# Shaping a nanobody against a HicB-like antitoxin

Our target is the HicB-like antitoxin of toxin-antitoxin system domain-containing protein from Enterococcus.

Target sequence: MNSKEFVFAMRISRLAENDYFIDYPFDGMTISGSAETLTEAVELAKSSLEFTLFDIYEAKESFPEMDEGALSELEKKKEANQYITLVATNLTAILKRFSEEPVKRMVSIKKYQDFYLNNNNISISKYVQEKIDQDIQKV

Starting nanobody: EVQLVESGGGLVQTGGSLRLSCTASGSLSDFAGMGWYRQVPGTQYELVAGIGGRGSIIYEDSVKGRFTISRDNAKNTLYLQMNSLKPEDTGMYYCAGLLKRDNRSSWGQGTQVTVSS

Folding the sequences together gives this model.
């Protein structure tokens, strides 16, 4: 099962030697920002995309989709100082990034389950976290 | 959360001018960059003009020479001076920026610009 995946086009414009401007020219994901290097610009774009998607997830709203026609139009209008690139992420990565702090919960398991975990040196905390991560990836 | 409020839209005849303002509830230095976007309903948002954190400026080709973006950090206000307006400039204009601290975007509610023949 694949995690819910996201791909959005962005435009990076090199405005000066150390000034890269980013934007996402599509519905629901338009932002404006700048960075000093291309690497920082890509990282800024990825983090802003992930923050935006996390906000949508927490609000229980529908996720936006990239319009491939918009990508085609961006490529046609691209100037020499511009890069059109795809930024990809997924729901599992977003949730891990913004909700990573552990939370304690009391659980009860049956004695035979505890015996199994102990005999196989399995941490119940790690086991539960792994299974939840697997289920999140099936979204 | 930093809020952005646009003003200055309205109805104007072809060839006229408008100046849009975008006032932030915090410092403009909190943004990695800012820009003006416009939308005709049913279409994608279009970046009209952008200004980076270091002051570099980009314009959409169709507005170059007619529009000027600027900012006044002391007033926490971003401006868009629009001259020689054309009917195709009609749309809802939004101010937007990317916050440095958490890389989240902030958007205003928009101001309508209508250019009549």
């Amino acid at each position: 099962m694949n995690s819910k995946e996201f791909v959005f086009a962005m435009r990076i414009s090199r405005l000066a030697e150390n000034d890269y401007f980013i934007d996402y020219p599509f519905d629901g994901m338009t932002i404006s920002g700048s960075a000093e290097t291309l690497t920082e610009a890509v990282e800024l774009a990825k983090s802003s995309l992930e923050f935006t998607l996390f906000d949508i997830y927490e609000a229980k709203e529908s996720f936006p989709e990239m319009d491939e026609g918009a990508l085609s139009e961006l490529e046609k209008k691209k100037e020499a100082n511009q890069y059109i690139t795809l930024v990809a992420t997924n729901l599992t990565a977003i949730l891990k990034r913004f909700s990573e702090e552990p939370v304690k919960r009391m659980v009860s398991i049956k004695k035979y389950q505890d015996f199994y975990l102990n005999n196989n040196n399995i941490s119940i905390s790690k086991y539960v976290q792994e299974k939840i991560d697997q289920d999140i990836q099936k979204v | 959360e930093v809020q952005l409020v646009e003003s200055g839209g309205g109805l104007v005849q072809t060839g006229g001018s408008l100046r849009l303002s975008c006032t932030a509830s915090g410092s403009l230095s909190d943004f990695a960059g800012m820009g003006w976007y416009r939308q005709v309903p049913g279409t994608q948002y279009e970046l009209v003009a952008g200004i980076g954190g270091r002051g570099s400026i980009i314009y959409e080709d169709s507005v170059k020479g007619r529009f000027t973006i600027s900012r006044d950090n002391a007033k926490n206000t971003l401006y868009l001076q629009m001259n020689s307006l054309k009917p195709e400039d009609t749309g809802m204009y939004y101010c937007a920026g990317l916050l440095k601290r958490d890389n989240r975007s902030s958007w205003g509610q928009g101001t309508q610009v209508t250019v009549s023949s």

Nobody has measured binding here: every structure and outcome comes from a model that predicts structures.

## The CDR loops

We begin with two binder mutations, G to R at position 33 in CDR1 and R to N at position 54 in CDR2, numbering sequentially along the chain. The variant ranks lower than the start, which remains our running best. In effect, a positive charge moves between loops, but the model places neither design reliably, so we have no contacts to interpret.

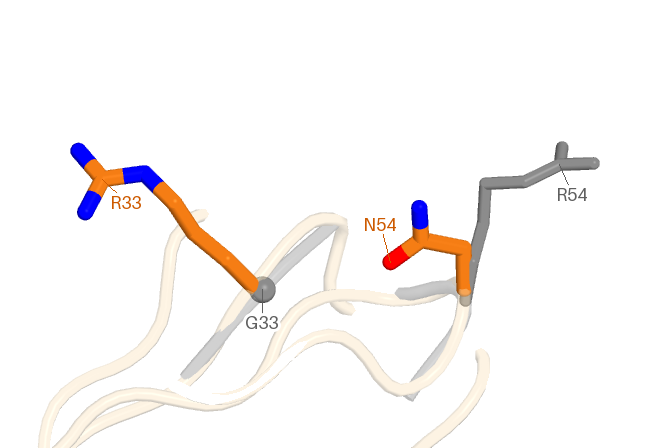
G to R at position 33 and R to N at position 54, with the old binder laid onto the new pose; old side chains are gray, new ones orange, and target residues blue, though none is near enough to appear here. In every panel, a dashed line is a polar contact in that particular model; some don't hold up in repeat predictions, and the text doesn't count them.

Next come G to P at position 53 in CDR2 and L to F at position 98 in CDR3. The result is a predicted loss. Proline restricts the backbone and phenylalanine adds bulk, but with the pose still uncertain, we cannot say which matters.

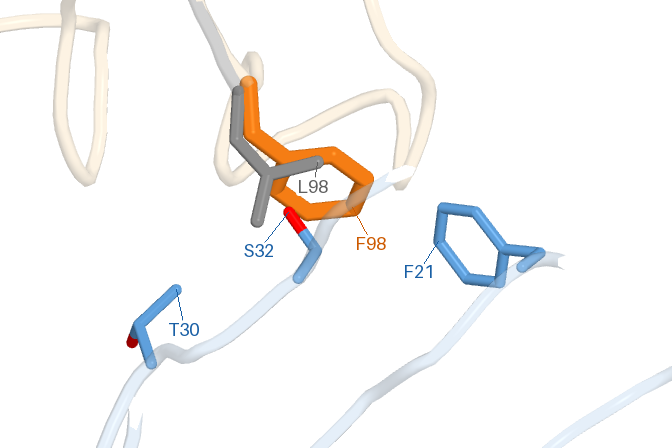
L to F at position 98 beside target F21, T30 and S32, with the old binder laid onto the new pose.

Now take R to L at position 54 with N to Y at position 103, in CDR3. This pair is predicted to improve binding and becomes the running best. We also have a credible pose: binder L54 rests against target D19 and E36, while binder Y103 lies on a target helix at L44 and S47. Both new side chains offer nonpolar surface to bury, which may help settle the complex, though we cannot divide the credit.

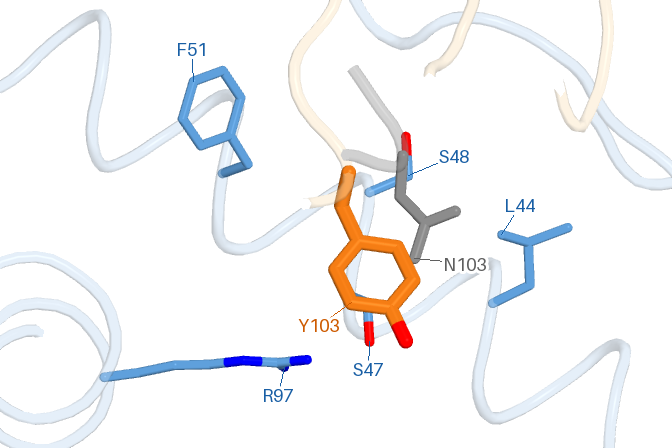
N to Y at position 103, with target L44, S47, S48 and F51.

## CDR3 and the target helix

Keeping both mutations, we try R to F at position 104 and S to Y at position 105. The modelled interaction gets much weaker. Binder R104 was lying against target F51, and binder S105 against target I31; now the pose is unreliable. Those hydrophobic partners might seem to invite aromatic rings, but perhaps there is too little room, or the arginine's charge is missed.

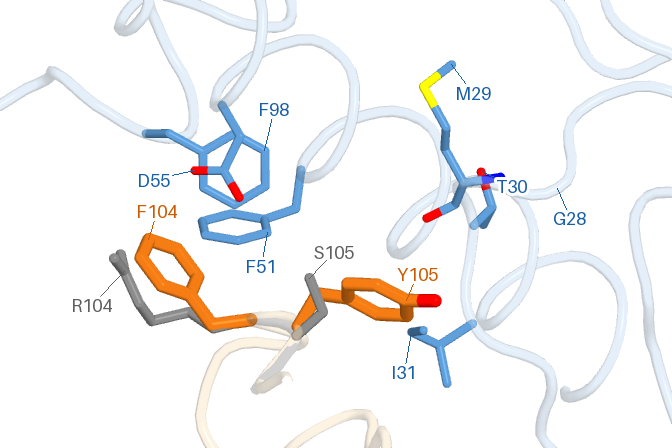
R to F at position 104 and S to Y at position 105, laid onto the earlier pose near target T30, I31, F51 and D55.

What about L to H at position 98 with Y to D at position 103? This variant underperforms in silico. In the running best, binder L98 touches target I31, L44 and S48, sharing L44 with binder Y103. The variant has no dependable pose, plausibly because polar and charged groups make poor cover for that hydrophobic patch.

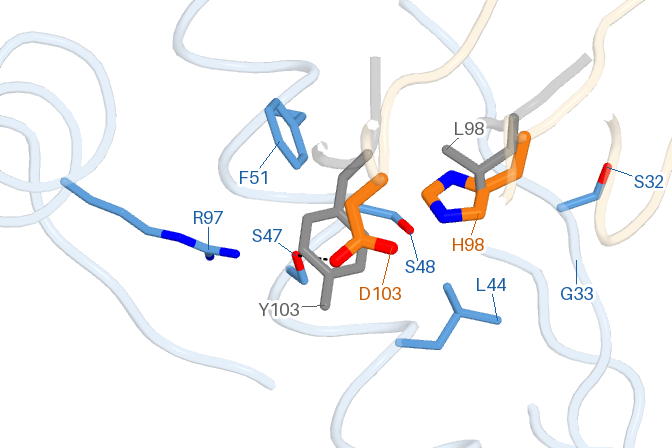
L to H at position 98 and Y to D at position 103, with target S32, L44, S47 and S48.

## CDR1, CDR2 and the target strands

We turn to A to V at position 32 in CDR1 and G to M at position 50 in CDR2. Together they are predicted to impair binding. Binder A32 was making a backbone-to-backbone hydrogen bond with target S34 and touching target L44, while binder G50 only grazed target F21. With both enlarged, the model loses confidence in the pose, which could reflect crowding against the strands.

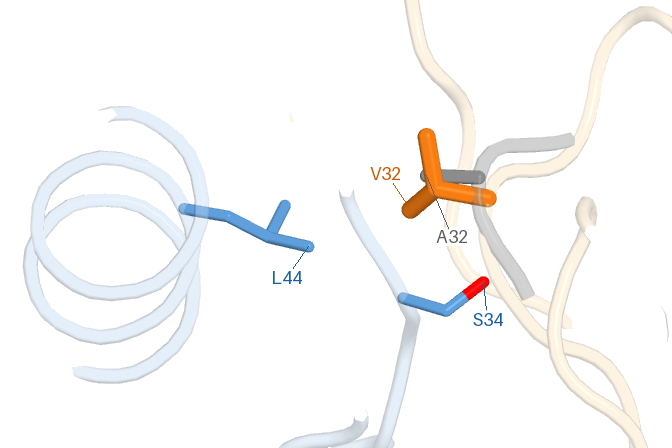
A to V at position 32, beside target S34 and L44.

The next variant combines G to V at position 50 with S to L at position 56, both in CDR2. It ranks far lower. Binder S56 was resting on target L15 and hydrogen bonding to target D19, and leucine has no hydroxyl to offer that acid. This, or the branched side chain at 50, may explain why no clear pose survives.

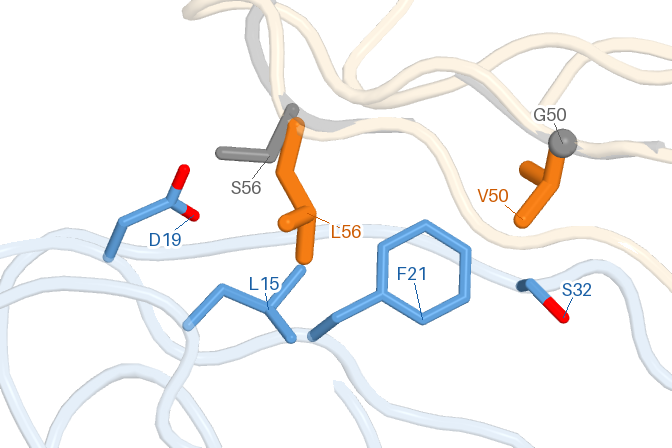
G to V at position 50 and S to L at position 56, laid onto the earlier pose near target L15, D19, F21 and S32.

Then we have A to K at position 32 with G to L at position 50. The predicted loss is large. Again the placement becomes uncertain, so we can no longer count on the backbone bond to target S34. Lysine would bring a charge near the hydrophobic target L44, and leucine may not fit beside target F21.

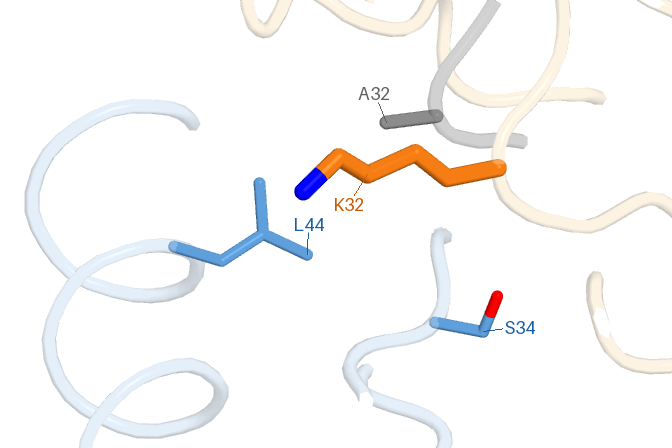
A to K at position 32, beside target S34 and L44.

Consider G to A at position 52 and I to T at position 57, both in CDR2. The modelled interaction gets much stronger, and we carry both forward. Where glycine only brushed target F21 and S34, binder A52 sets a methyl group against the F21 ring. Position 57 skims target L15 both before and after.

Notice the neighbors, too. The backbones of binder G53 and L54 gain hydrogen bonds to target D19, and L54 reaches target N18, although binder Y37 loses a bond to the backbone of target S32. A reasonable reading is that alanine fills a small gap and seats the loop, but the threonine may also contribute.

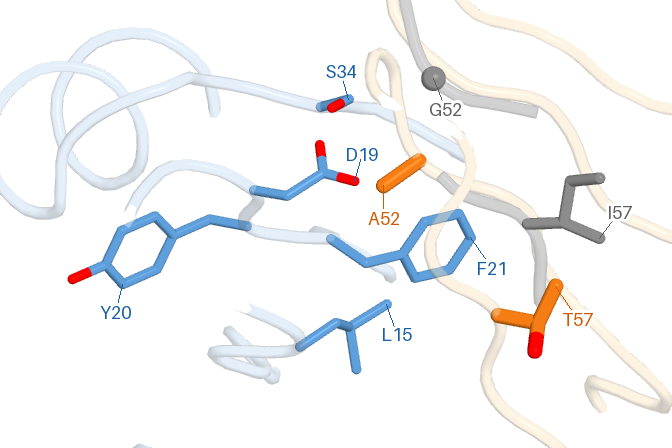
G to A at position 52 and I to T at position 57, with target L15, D19, F21 and S34.

On this new running best, we try G to L at position 50 and G to I at position 97, in CDR3. The variant underperforms badly in silico. The two glycines made only glancing contact, with target F21 and S32 respectively, yet replacing them leaves no trustworthy pose. So a light contact need not mean there is space for a large side chain.

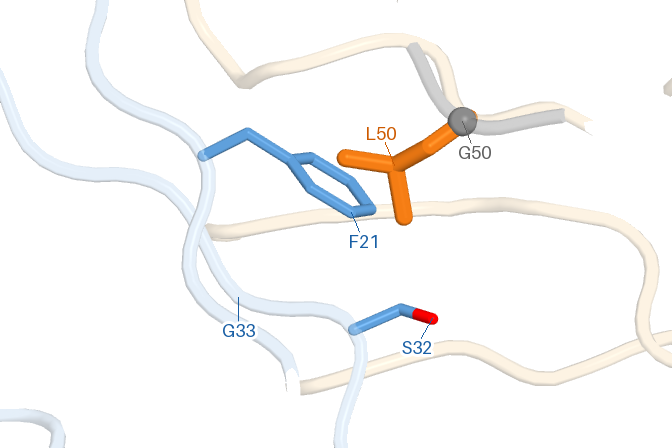
G to L at position 50, laid onto the earlier pose near target F21, S32 and G33.

## Around target S32 and S34

Here are A to T at position 32 and L to T at position 98. They bring a predicted gain and join the running best. Binder T32 hydrogen bonds to the backbone of target S34, in place of the bond alanine made through its own backbone, and sits against target S34 and L44. Binder T98 gives up leucine's contacts with target I31, G33 and S48, but keeps L44 and the backbone pairing with target S32, and adds a side-chain bond to that same backbone.

Threonine seems suited to this surface, with a hydroxyl for the strand and a methyl for the nearby leucine. Elsewhere, binder framework residues Y37 and Y45 gain contact with target P25, and Y45 with target D27, while binder S105 loses its bond to target T30.

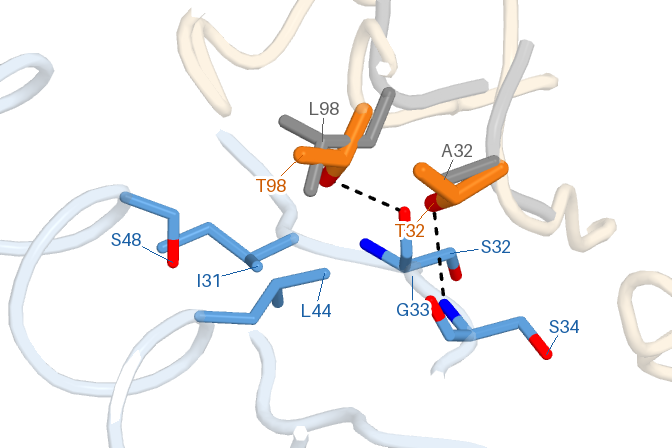
A to T at position 32 and L to T at position 98, with target I31, S32, S34 and L44.

Now we make T to L at position 98, along with R to S at position 101 in CDR3. This ranks lower. Leucine recovers its earlier packing but cannot make the hydroxyl bond to target S32. Binder T32 also slips off target L44, and binder D102 off target F51. Since position 101 has no lasting contact either way, the loss of threonine is the likelier cause, though the change in charge could matter.

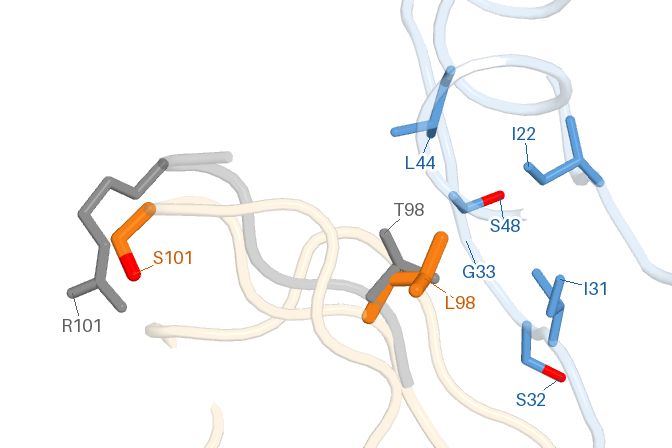
T to L at position 98 and R to S at position 101, with target I31, S32, G33, L44 and S48.

Next are G to Q at position 35 in CDR1 and S to N at position 56. They are predicted to impair binding severely. Binder Q35 meets target S32, which glycine scarcely reached, and hydrogen bonds to it, while binder N56 keeps serine's contacts with target L15 and D19. These local contacts do not explain the result. However, binder Y37 and Y45 both lose target P25, and Y45 loses target D27, so the added bulk may shift the framework.

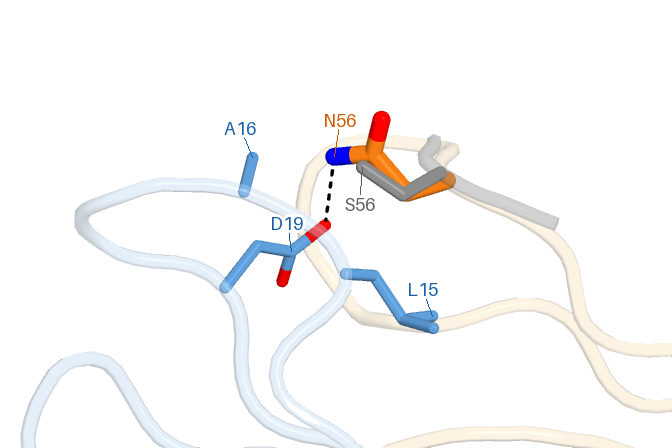
S to N at position 56, with target L15, A16 and D19.

## CDR2 and binder position 103

Take L to F at position 54 with Y to D at position 103. We see a large predicted loss. Binder L54 was nestled against target N18 and D19, and binder Y103 spanned target E43, L44, S47 and S48; now the model cannot settle on a pose. Aspartate removes the ring and would put a negative charge near target E43. That is a plausible cause, though the phenylalanine may share the blame.

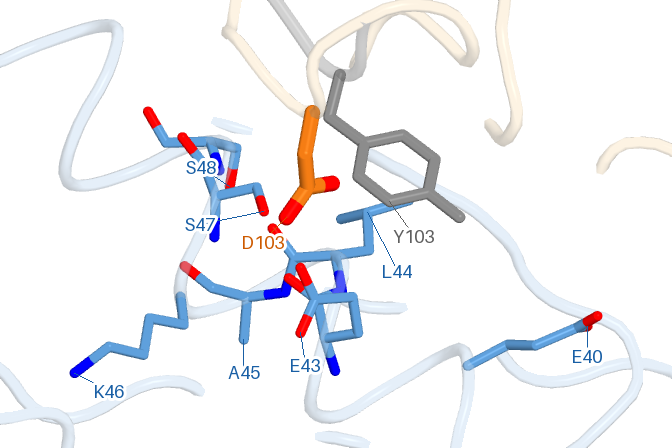
Y to D at position 103, laid onto the earlier pose near target E40, E43, L44, S47 and S48.

What happens with S to G at position 56 and Y to F at position 103? The modelled interaction gets weaker. Glycine keeps a backbone bond to target D19 but loses the side-chain bond and the packing against target L15 and D19. Phenylalanine still covers target L44 and S47, and its backbone bonds to target S48, but it no longer reaches E43. Each position loses a hydroxyl, and either could matter.

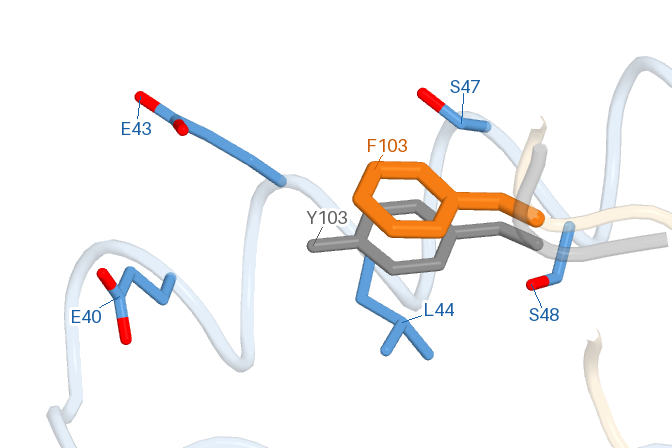
Y to F at position 103, with target E43, L44, S47 and S48.

We also try I to R at position 51 in CDR2 with Y to V at position 103. The variant ranks below the running best. Position 51 hardly meets target F21 with either side chain. Valine retains target L44 and S47 and makes a backbone bond to S48, but misses E43, and binder T32 and T98 both lose target L44. Perhaps the large ring helps hold that cluster together, or arginine disturbs it indirectly.

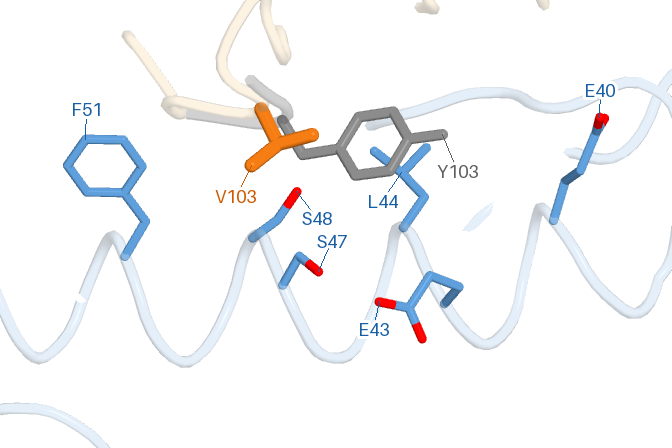
Y to V at position 103, with target E43, L44, S47, S48 and F51.

## The whole interface

The best design overall carries L54, Y103, A52, T57, T32 and T98. It ranks far higher than the start, and its interface is predicted with confidence.

Final sequence: EVQLVESGGGLVQTGGSLRLSCTASGSLSDFTGMGWYRQVPGTQYELVAGIAGLGSTIYEDSVKGRFTISRDNAKNTLYLQMNSLKPEDTGMYYCAGTLKRDYRSSWGQGTQVTVSS

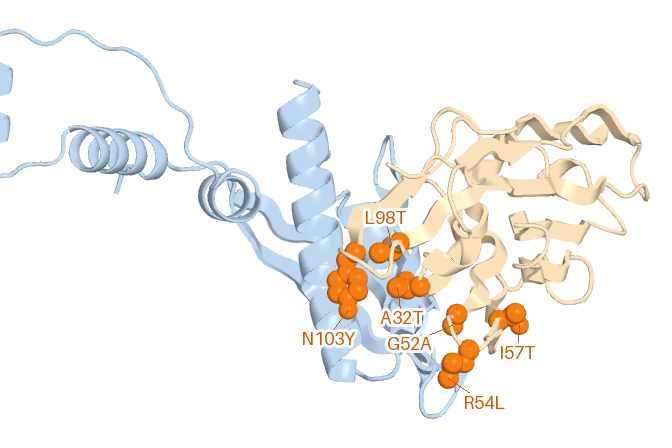
The final complex, with the target pale blue, the binder pale orange, and side chains that differ from the start as orange spheres.

So what does this target want? Remembering that the mutations all came in pairs, the predictions favor a compact CDR2: alanine at 52 against target F21, leucine at 54, and serine at 56, which joins the loop's backbone in bonding to target D19. Along target S32 and S34, they favor threonines at binder positions 98 and 32, which bond to the strand while touching target L44.

On the helix, they favor tyrosine at 103, with binder R104 lying on target F51 and forming a salt bridge to target D55. Binder framework residues Y37, Y45, L47 and W107 add aromatic and hydrophobic packing, though they were never varied.

The predictions argue against aspartate at 103, aromatic rings at 104 and 105 together, and bulky replacements for the glycines at 35, 50 and 97. Near the strands, they favor small side chains that leave the backbone free to make its hydrogen bonds.